# An antibody Fv against a gammaproteobacterial transcriptional regulator

The surface covered by this antibody was mostly helical, mixing hydrophobic side chains with lysines, a glutamate and a short loop. It belonged to a transcriptional regulator protein from Gammaproteobacteria, possibly one domain of a longer chain. All structures and binding effects described here were computed from modelled complexes, and none was measured.

Target sequence: MDEIVHGVREPSREFPIDAIGVTNIRKATGLSQAKCAMLIDVQVATLRSWEQRRHEPTGPAKALLRAIGKDPENMLQALAGG

Starting Fv: VH: QVQLQESGPGLVKPSETLSLTCTVSGGSVSSGNYGWGWIRQPPGKGLEWIGSIYASGSTNYNPSLKSRVTISVDTSKNQFSLKMNSMTAADTAVYYCARSRALIIFGEIVFYLPKFSYWGQGTLVTVSS VL: QSALTQPPSVSGAPGQRVAISCTGSSANDLEDEVVHWYQQLPRTAPKLLIYGYYLRASGVPDRFSGSQSGTSASLVITGLQPEDEADYFCQSSDNDNGISVFGTGTKVTVL

Folding the sequences together gives this model.
Amino acid sequence: MDEIVHGVREPSREFPIDAIGVTNIRKATGLSQAKCAMLIDVQVATLRSWEQRRHEPTGPAKALLRAIGKDPENMLQALAGG
Amino acid sequence: QVQLQESGPGLVKPSETLSLTCTVSGGSVSSGNYGWGWIRQPPGKGLEWIGSIYASGSTNYNPSLKSRVTISVDTSKNQFSLKMNSMTAADTAVYYCARSRALIIFGEIVFYLPKFSYWGQGTLVTVSS
Amino acid sequence: QSALTQPPSVSGAPGQRVAISCTGSSANDLEDEVVHWYQQLPRTAPKLLIYGYYLRASGVPDRFSGSQSGTSASLVITGLQPEDEADYFCQSSDNDNGISVFGTGTKVTVL
């Protein structure tokens, strides 16, 4: 966290969920909080609490968000059923 | 693999209507996961999104152009088209077609994700008397 | 129309780092929008470079990177090469209304 915040940046080709956070993963999808919550089947309030870092995603939700963060386009297509 | 090609007149008289067509190959205009957009660029200037159409028939238009723009799809020819009324010299530009993104949620709900991943080569349209 | 603001030009020598900023006219709209970046080489169509703030499109070298901080987005080119001389545009999308807005464009000059 501090290395990224202070601009001391190692080369990184991917951004793990811990480094970029739930908000940045959602923004990479281009979905609003309401639409993102609908797609991943959580309440909007739950997603907001994750983005504000009041709560952490659960194990299954954390794994899903990590997958979305690595490949938003293909994951969104799969979740949407196509 | 997906390719887009614009076609239409290169010269339009002031006050007349521009009609452009984009032919899609290597993919289908009726795919529910994509939208189809028109973007223009006046010579030496930046890009301006005109509008997009999706497989559902839904359209989204640039609010500043909406009153004179119609975008349509012809699935039998695998094409989509732009019609723009009341052309003026300010409308002189290179016109691009491009593939946009959408999601169909639960078979019914459309989320718009306008990311333009494939572009045509562009066609210059000059508006001159 | 409310274009996103970009610097008109940036320049750098080969091997150097340049950064291009992209800012909206409304600071709070970035919460529900996404930013993409396009490269336009002379006399060619734009090409998607970075999408979703930080993801590289297929075939894009890793010297191109994108990021977002609250009210703005940035495109960074490290190890600048002569072929990077082009115009660069950011683009935001409003997924609720399907509205797209391009930035004003930045010309990158390689010295």
């Amino acid at each position: 966290m501090d290395e990224i915040v202070h601009g001391v940046r190692e080369p990184s080709r991917e951004f793990p969920i811990d480094a970029i956070g739930v908000t940045n993963i959602r923004k990479a999808t281009g979905l609003s909080q309401a639409k993102c919550a609908m797609l991943i089947d959580v309440q909007v309030a739950t997603l907001r609490s994750w983005e504000q870092r009041r709560h952490e995603p659960t194990g299954p939700a954390k794994a899903l968000l990590r997958a979305i963060g690595k490949d938003p386009e293909n994951m969104l297509q799969a979740l949407a059923g196509g | 693999q997906v390719q887009l090609q614009e076609s239409g007149p290169g010269l339009v008289k002031p006050s007349e209507t521009l009609s452009l067509t984009c032919t899609v190959s290597g993919g289908s205009v009726s795919s529910g996961n994509y939208g189809w957009g028109w973007i223009r660029q006046p010579p030496g200037k930046g890009l301006e999104w005109i509008g997009s159409i999706y497989a559902s028939g839904s359209t989204n238009y640039n609010p500043s152009l909406k009153s004179r723009v119609t975008i349509s799809v012809d699935t039998s020819k695998n094409q989509f088209s732009l019609k723009m009324n009341s052309m003026t010299a300010a409308d002189t530009a290179v016109y691009y077609c491009a593939r946009s993104r959408a999601l169909i949620i639960f078979g019914e709900i459309v989320f718009y994700l306008p990311k333009f991943s494939y572009w045509g080569q562009g066609t210059l349209v000059t508006v001159s008397s | 129309q409310s274009a996103l603001t970009q610097p008109p030009s940036v320049s750098g020598a080969p091997g150097q780092r340049v950064a291009i900023s992209c800012t909206g006219s409304s600071a709070n709209d970035l919460e529900d929008e996404v930013v993409h970046w396009y490269q336009q080489l002379p006399r060619t169509a734009p090409k998607l470079l970075i999408y979703g703030y930080y993801l590289r499109a297929s075939g894009v070298p890793d010297r191109f990177s994108g990021s977002q901080s609250g009210t703005s987005a940035s495109l960074v080119i490290t190890g600048l090469q002569p072929e990077d001389e082009a115009d660069y545009f950011c683009q935001s999308s409003d997924n609720d209304n399907g509205i797209s807005v391009f930035g004003t464009g930045t010309k990158v000059t390689v010295l």

Antibody residues carry H: for the heavy chain or L: for the light chain, numbered sequentially along each, and target residues have no prefix. At the start, CDR-H3 reached L31, K35, M38, E73, L76 and A80, while the light-chain loops covered F15, I20, K27, A28, G30 and P72. Each candidate was made from the incumbent, the best design so far, and compared with it.

## The light chain around K27 and A28

With L:L30R/L:V34L/L:Y54I, predicted binding was much weaker. In the incumbent, L:L30 had no steady contact, L:V34 rested on G30, and L:Y54 lay against F15, I20 and A28 while hydrogen-bonding to the G69 backbone. Isoleucine could not supply that bond, but the candidate had no reliable pose and the cause remained open.

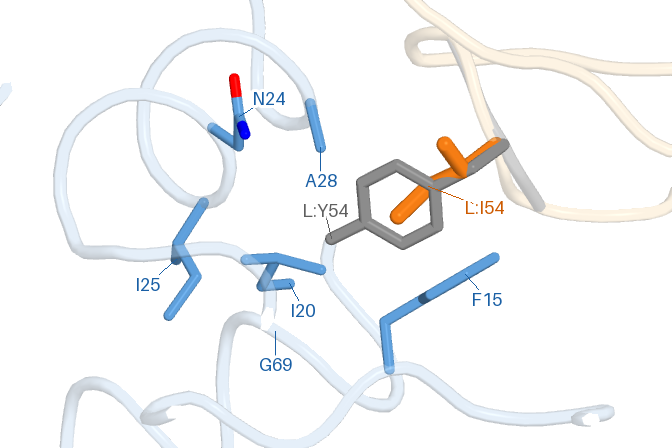
L:Y54I overlaid on the earlier pose near F15, I20, A28 and G69, with the old side chain gray, the new one orange and target residues blue. Throughout, dashed lines are the polar contacts of just the one model drawn; only those that persist from model to model count as bonds in the text.

L:Y53G came out ahead in the prediction and became the incumbent. The CDR-L2 tyrosine had leaned on K27, whereas glycine made no steady contact. That loss alone did not explain a gain, although removing the ring may have let neighbouring residues settle closer.

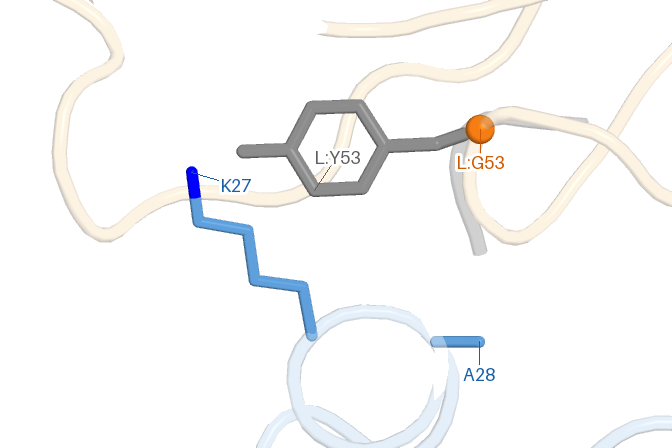
L:Y53G beside K27 and A28.

## CDR-H3 and the adjoining light-chain loops

H:I105Y/H:F106M/L:N95Y was inferior by the score. H:Y105 kept the isoleucine's contact with A80 but not with L76, and H:M106 lost the phenylalanine's hold on L39. In CDR-L3, L:Y95 added T29 to the existing G30 contact, while L:Y54 stopped packing on G69. The lost packing may have outweighed the addition.

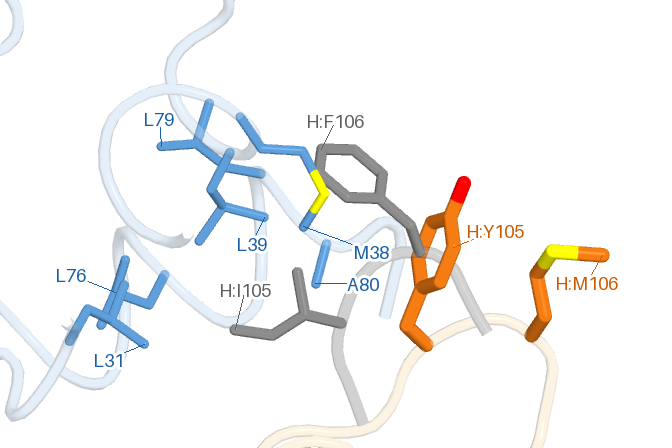
H:I105Y and H:F106M near M38, L39, L76 and A80.

The model found H:K115R/L:V34F/L:L55I far less likely to bind. The original residues had supplied, respectively, a salt bridge to E73, packing on K27, and packing on K70 and P72. Arginine preserved the charge and phenylalanine added considerable bulk, so crowding was plausible, but no dependable pose emerged to test the idea.

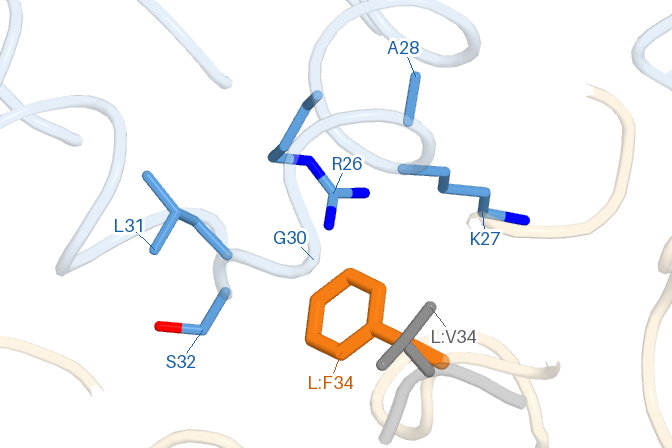
L:V34F near K27, A28 and G30.

Predicted binding was weaker for H:I104V/H:F106Y/L:N95Y. H:V104 grazed A80 from a previously idle position, H:Y106 lay on M38 instead of L39, and L:Y95 again covered T29 and G30. Both candidates replacing H:F106 had lost L39, but both also carried L:N95Y, so the causes could not be separated.

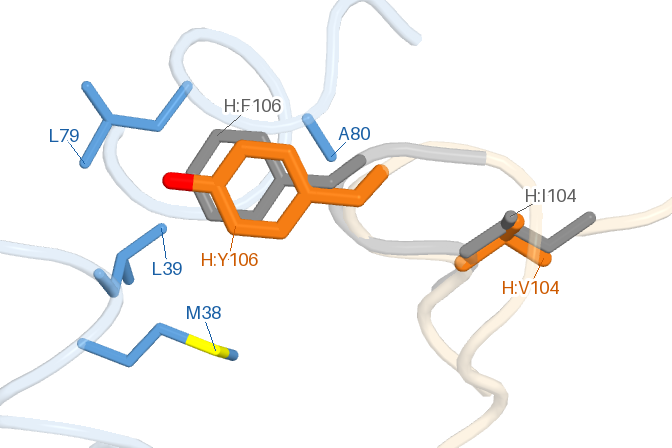
H:F106Y and H:I104V near M38, L39 and A80.

H:R101K/H:I104Y finished about level with the incumbent and was not kept. Lysine still touched E73 but lacked the arginine's salt bridge, and H:Y104 only brushed A80. Either that bridge mattered little, with H:K115 also serving E73, or the two replacements offset each other.

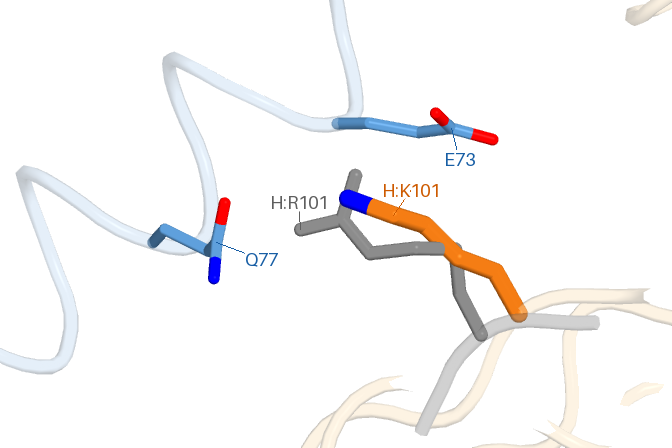
H:R101K beside E73 and Q77.

H:I104P/H:F111W/L:L55G fell far behind in the prediction. H:I104 had made no steady contact, but H:F111 had covered L31 and K35, and L:L55 had covered K70 and P72. Proline restricts a loop, tryptophan needs more room and glycine offers no side chain to pack. Without a credible pose, any of these could have been responsible.

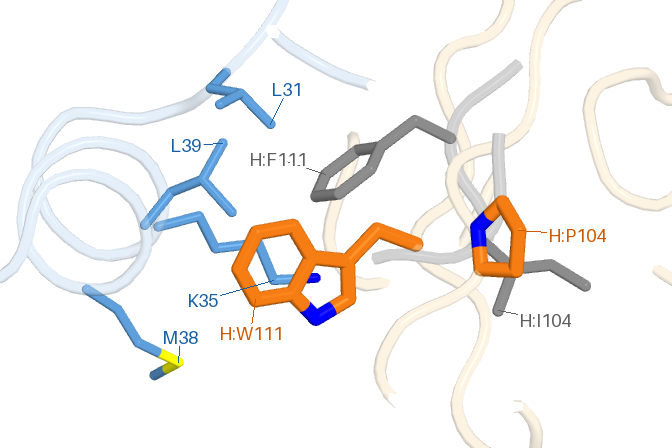
H:F111W and H:I104P near L31, K35, M38 and L39.

## The T29–G30 turn and the E73 helix

H:F111Q/H:L113F/L:V34S was superior by the score and became the incumbent. H:Q111 exchanged aromatic packing on L31 and K35 for hydrogen bonds to the T29 and G30 backbone, the sort of exposed groups an amide suits. H:F113 packed on T29, E73 and L76, where leucine had only skimmed E73. L:S34 stayed against K27, and L:L30 gained a backbone hydrogen bond to that residue, though H:F106 left L39. The credit belonged to the combination.

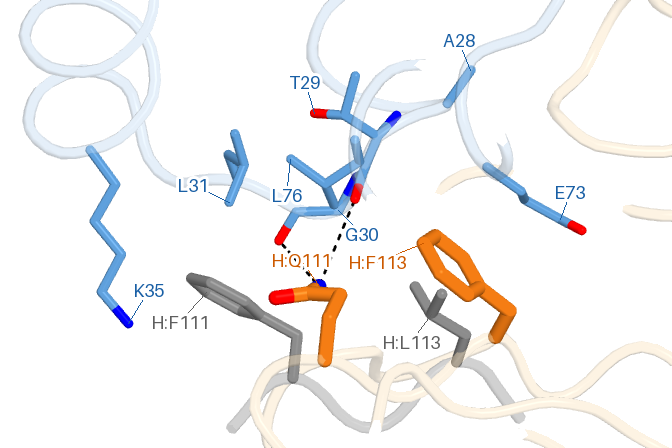
H:F111Q and H:L113F around T29, G30, L31, E73 and L76.

H:I105V left predicted binding essentially unchanged, and the incumbent stayed. The shorter side chain no longer held steadily to A80, suggesting that this contact contributed little.

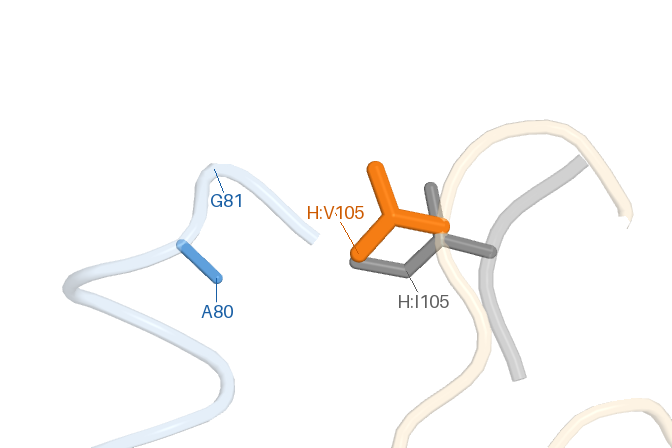
H:I105V beside A80 and G81.

H:I105V/H:F113L/L:S34V was less likely to bind, by the model. H:V105 hardly reached A80, and H:L113 only skirted T29, G30 and E73 where the ring had packed. L:V34 still met K27. H:Q111 picked up L31, but hydrogen bonds from L:L30 to K27 and H:R101 to Q77 disappeared. Since H:I105V alone had been neutral, the reversions at H:113 and L:34 were the likelier cause.

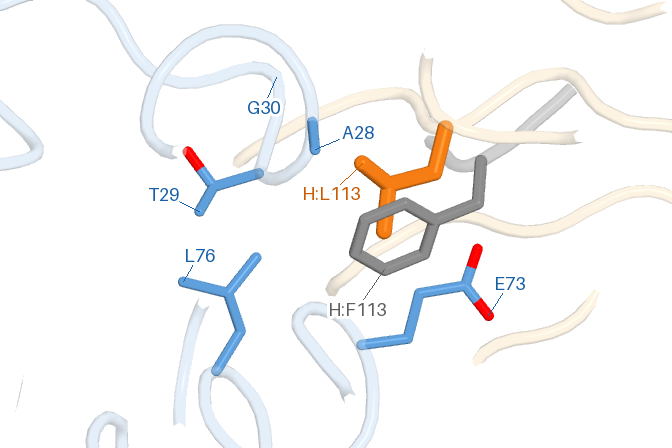
H:F113L near T29, G30, E73 and L76.

Much weaker binding was predicted for H:R101P/L:Y54K, which could not be placed with confidence. Proline removed an arginine that had paired with E73 and hydrogen-bonded to N74 and Q77. Lysine put a charge where the tyrosine had covered the nonpolar F15, I20 and A28 and bonded to G69. Either change could have been costly.

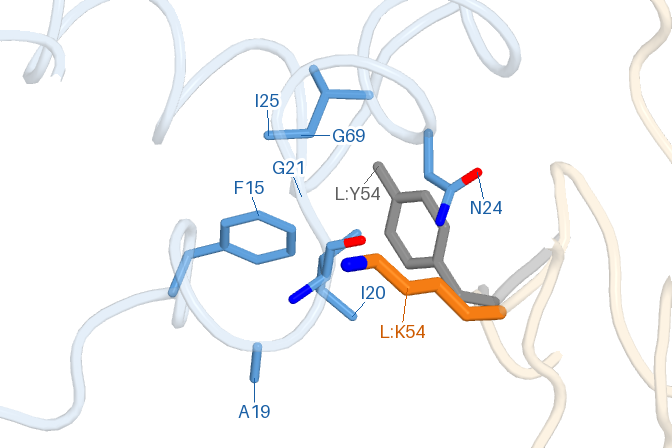
L:Y54K overlaid on the earlier pose near F15, I20 and G69.

H:L103Y/H:V110I gave stronger predicted binding and took over as incumbent. H:Y103 lay on E73 and L76, where leucine had met L76 and Q77, while neither residue at H:110 made steady contact. H:F106 regained L39 and added M38, and H:Q111 moved from packing on G30 to L31. H:R101 lost its bond to Q77, and H:F113 left E73. The benefit may have come from a reseating of the whole loop.

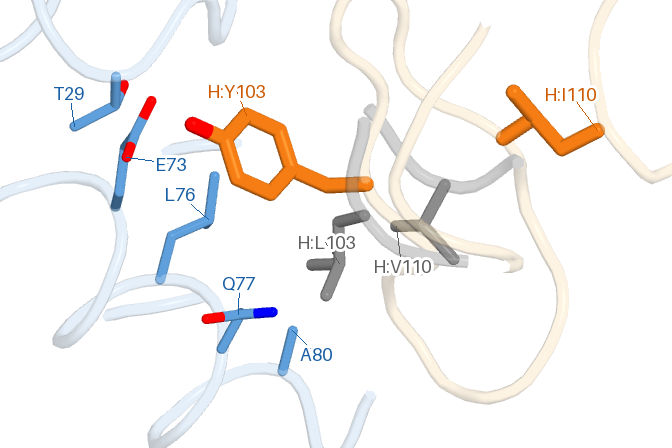
H:L103Y and H:V110I with E73, L76, Q77 and A80.

## The aromatic contacts of both chains

H:F113P/L:E31I/L:Y54F was greatly inferior by the score, and its pose shifted. Proline lost the ring's packing on A28, T29 and G30, while L:I31 retained the backbone hydrogen bond to K27. L:F54, lacking the hydroxyl, lost the G69 bond and F15 contact and sat on I20, N24 and A28. H:F106 and H:Q111 also shed contacts. A new H:E108 salt bridge to K35 and extra H:Y103 contacts apparently did not compensate.

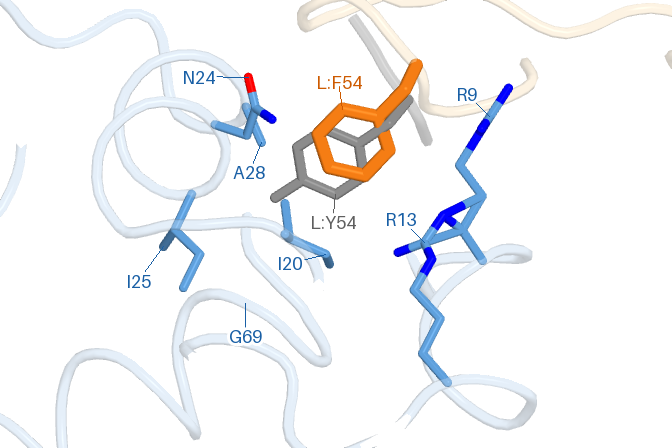
L:Y54F near I20, N24, A28 and G69.

H:G35Y/H:Y103L was about as likely to bind as the incumbent, by the model, and was not adopted. CDR-H1 position H:35 had no steady contact before or after. H:L103 kept E73 but lost L76, and neighbouring contacts rearranged, with H:F113 returning to E73. This cast doubt on tyrosine at H:103 as the sole source of the earlier gain.

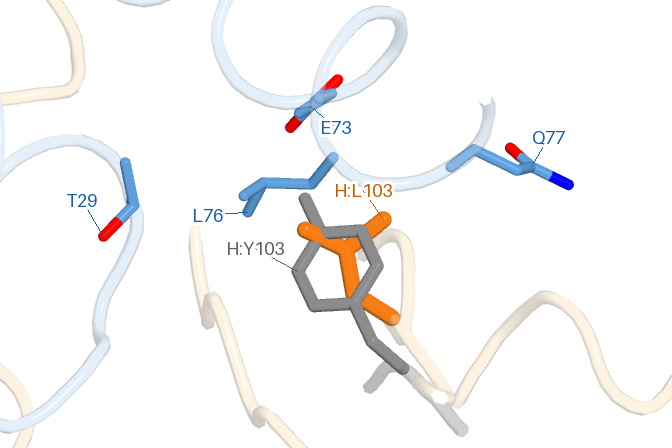
H:Y103L near E73, L76 and Q77.

The prediction put H:F113T/H:K115Y/L:G52N far behind. H:T113 kept only a faint touch on T29 in place of the ring's broad packing, and neutral H:Y115 gave up the E73 salt bridge. L:N52 packed on A28 and bonded to its backbone, which glycine had scarcely reached, but L:S34 lost its packing on K27. The losses seemed to dominate.

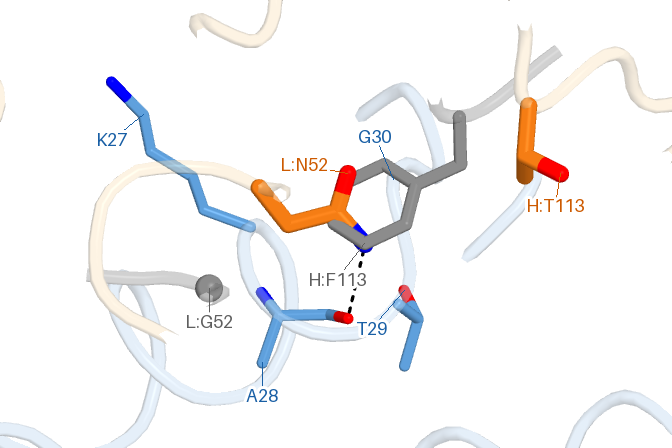
H:F113T and L:G52N around K27, A28, T29 and G30.

For H:Y103W/L:E31D, predicted binding was far weaker. Tryptophan kept E73 and L76 and added a hydrogen bond to the T29 backbone, and L:D31 preserved its backbone bond to K27. However, H:I105 left A80 and L:L30 lost its own bond to K27. These modest changes did not account for so large a drop.

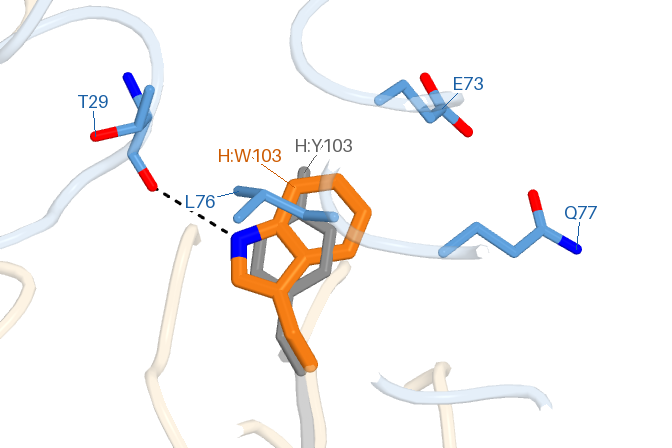
H:Y103W near T29, E73 and L76.

L:L30Y/L:G52F/L:Y54T was much less likely to bind, by the model, and yielded no trustworthy pose. L:L30 had bonded to K27 through its backbone. L:G52 had sat just off N24 and A28, perhaps leaving too little room for a ring. Threonine was probably too short to span F15, I20 and G69 as tyrosine had.

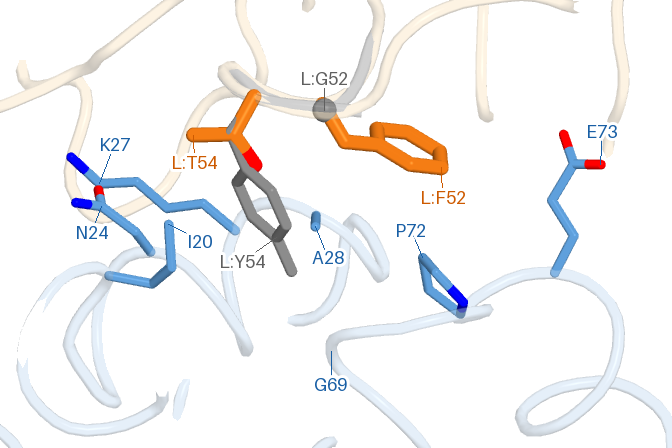
L:Y54T and L:G52F overlaid on the earlier pose near I20, N24, A28 and G69.

## The edge at A80

H:I105E came out far behind in the prediction. Glutamate made only glancing contact with A80, and H:F106 lost M38 and L39. H:Y103 stopped packing on E73, although it and H:I110 found new hydrogen bonds. Because valine had earlier lost A80 without penalty, the likelier problem was a charge that unsettled this hydrophobic stretch of the loop.

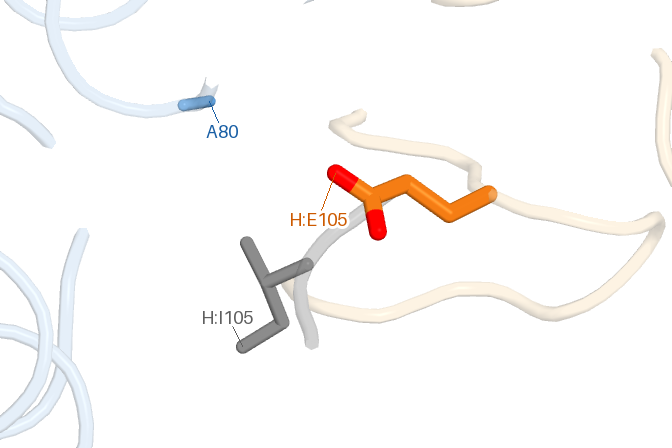
H:I105E beside A80, with the old binder overlaid on the new pose.

## What this surface favored

The best design carried L:Y53G, H:F111Q/H:L113F/L:V34S and H:L103Y/H:V110I. Its predicted binding was far stronger than that of the starting Fv, with moderate confidence in the modelled interface.

Final Fv: VH: QVQLQESGPGLVKPSETLSLTCTVSGGSVSSGNYGWGWIRQPPGKGLEWIGSIYASGSTNYNPSLKSRVTISVDTSKNQFSLKMNSMTAADTAVYYCARSRAYIIFGEIIQYFPKFSYWGQGTLVTVSS VL: QSALTQPPSVSGAPGQRVAISCTGSSANDLEDESVHWYQQLPRTAPKLLIYGGYLRASGVPDRFSGSQSGTSASLVITGLQPEDEADYFCQSSDNDNGISVFGTGTKVTVL

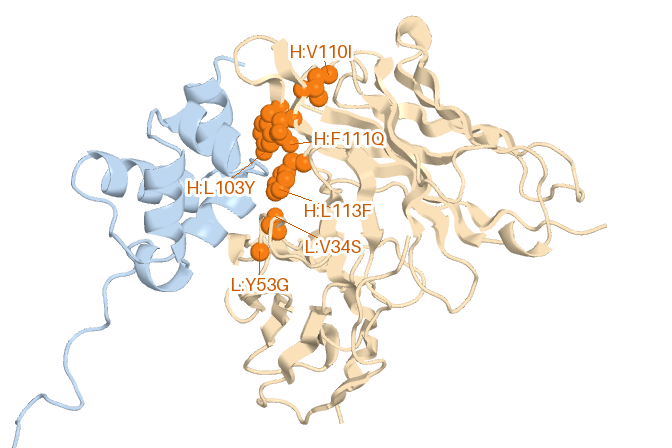
The final complex, with the target pale blue, the binder pale orange and side chains differing from the start as orange spheres.

The predictions favored tyrosine at L:54, with its ring on F15, I20 and A28 and a hydrogen bond to the G69 backbone. Every candidate replacing it fell far behind, though always with other changes present. Around K27 they favored small residues, glycine at L:53 and, less certainly, serine at L:34, alongside backbone bonds from L:L30 and L:E31.

In CDR-H3, the preferred combination put phenylalanine at H:113 over A28–G30, glutamine at H:111 bonding to G30 and K35, and phenylalanine at H:106 on M38 and L39. E73 was paired with H:R101 and H:K115, although lysine appeared tolerable at H:101. Tyrosine or leucine served at H:103, and isoleucine or valine at H:105.

The clearest thing to avoid was glutamate at H:105. On evidence from combined replacements, the predictions also disfavored prolines in CDR-H3, smaller residues at H:113, tryptophan at H:103 or H:111, and added bulk at L:34 or L:52.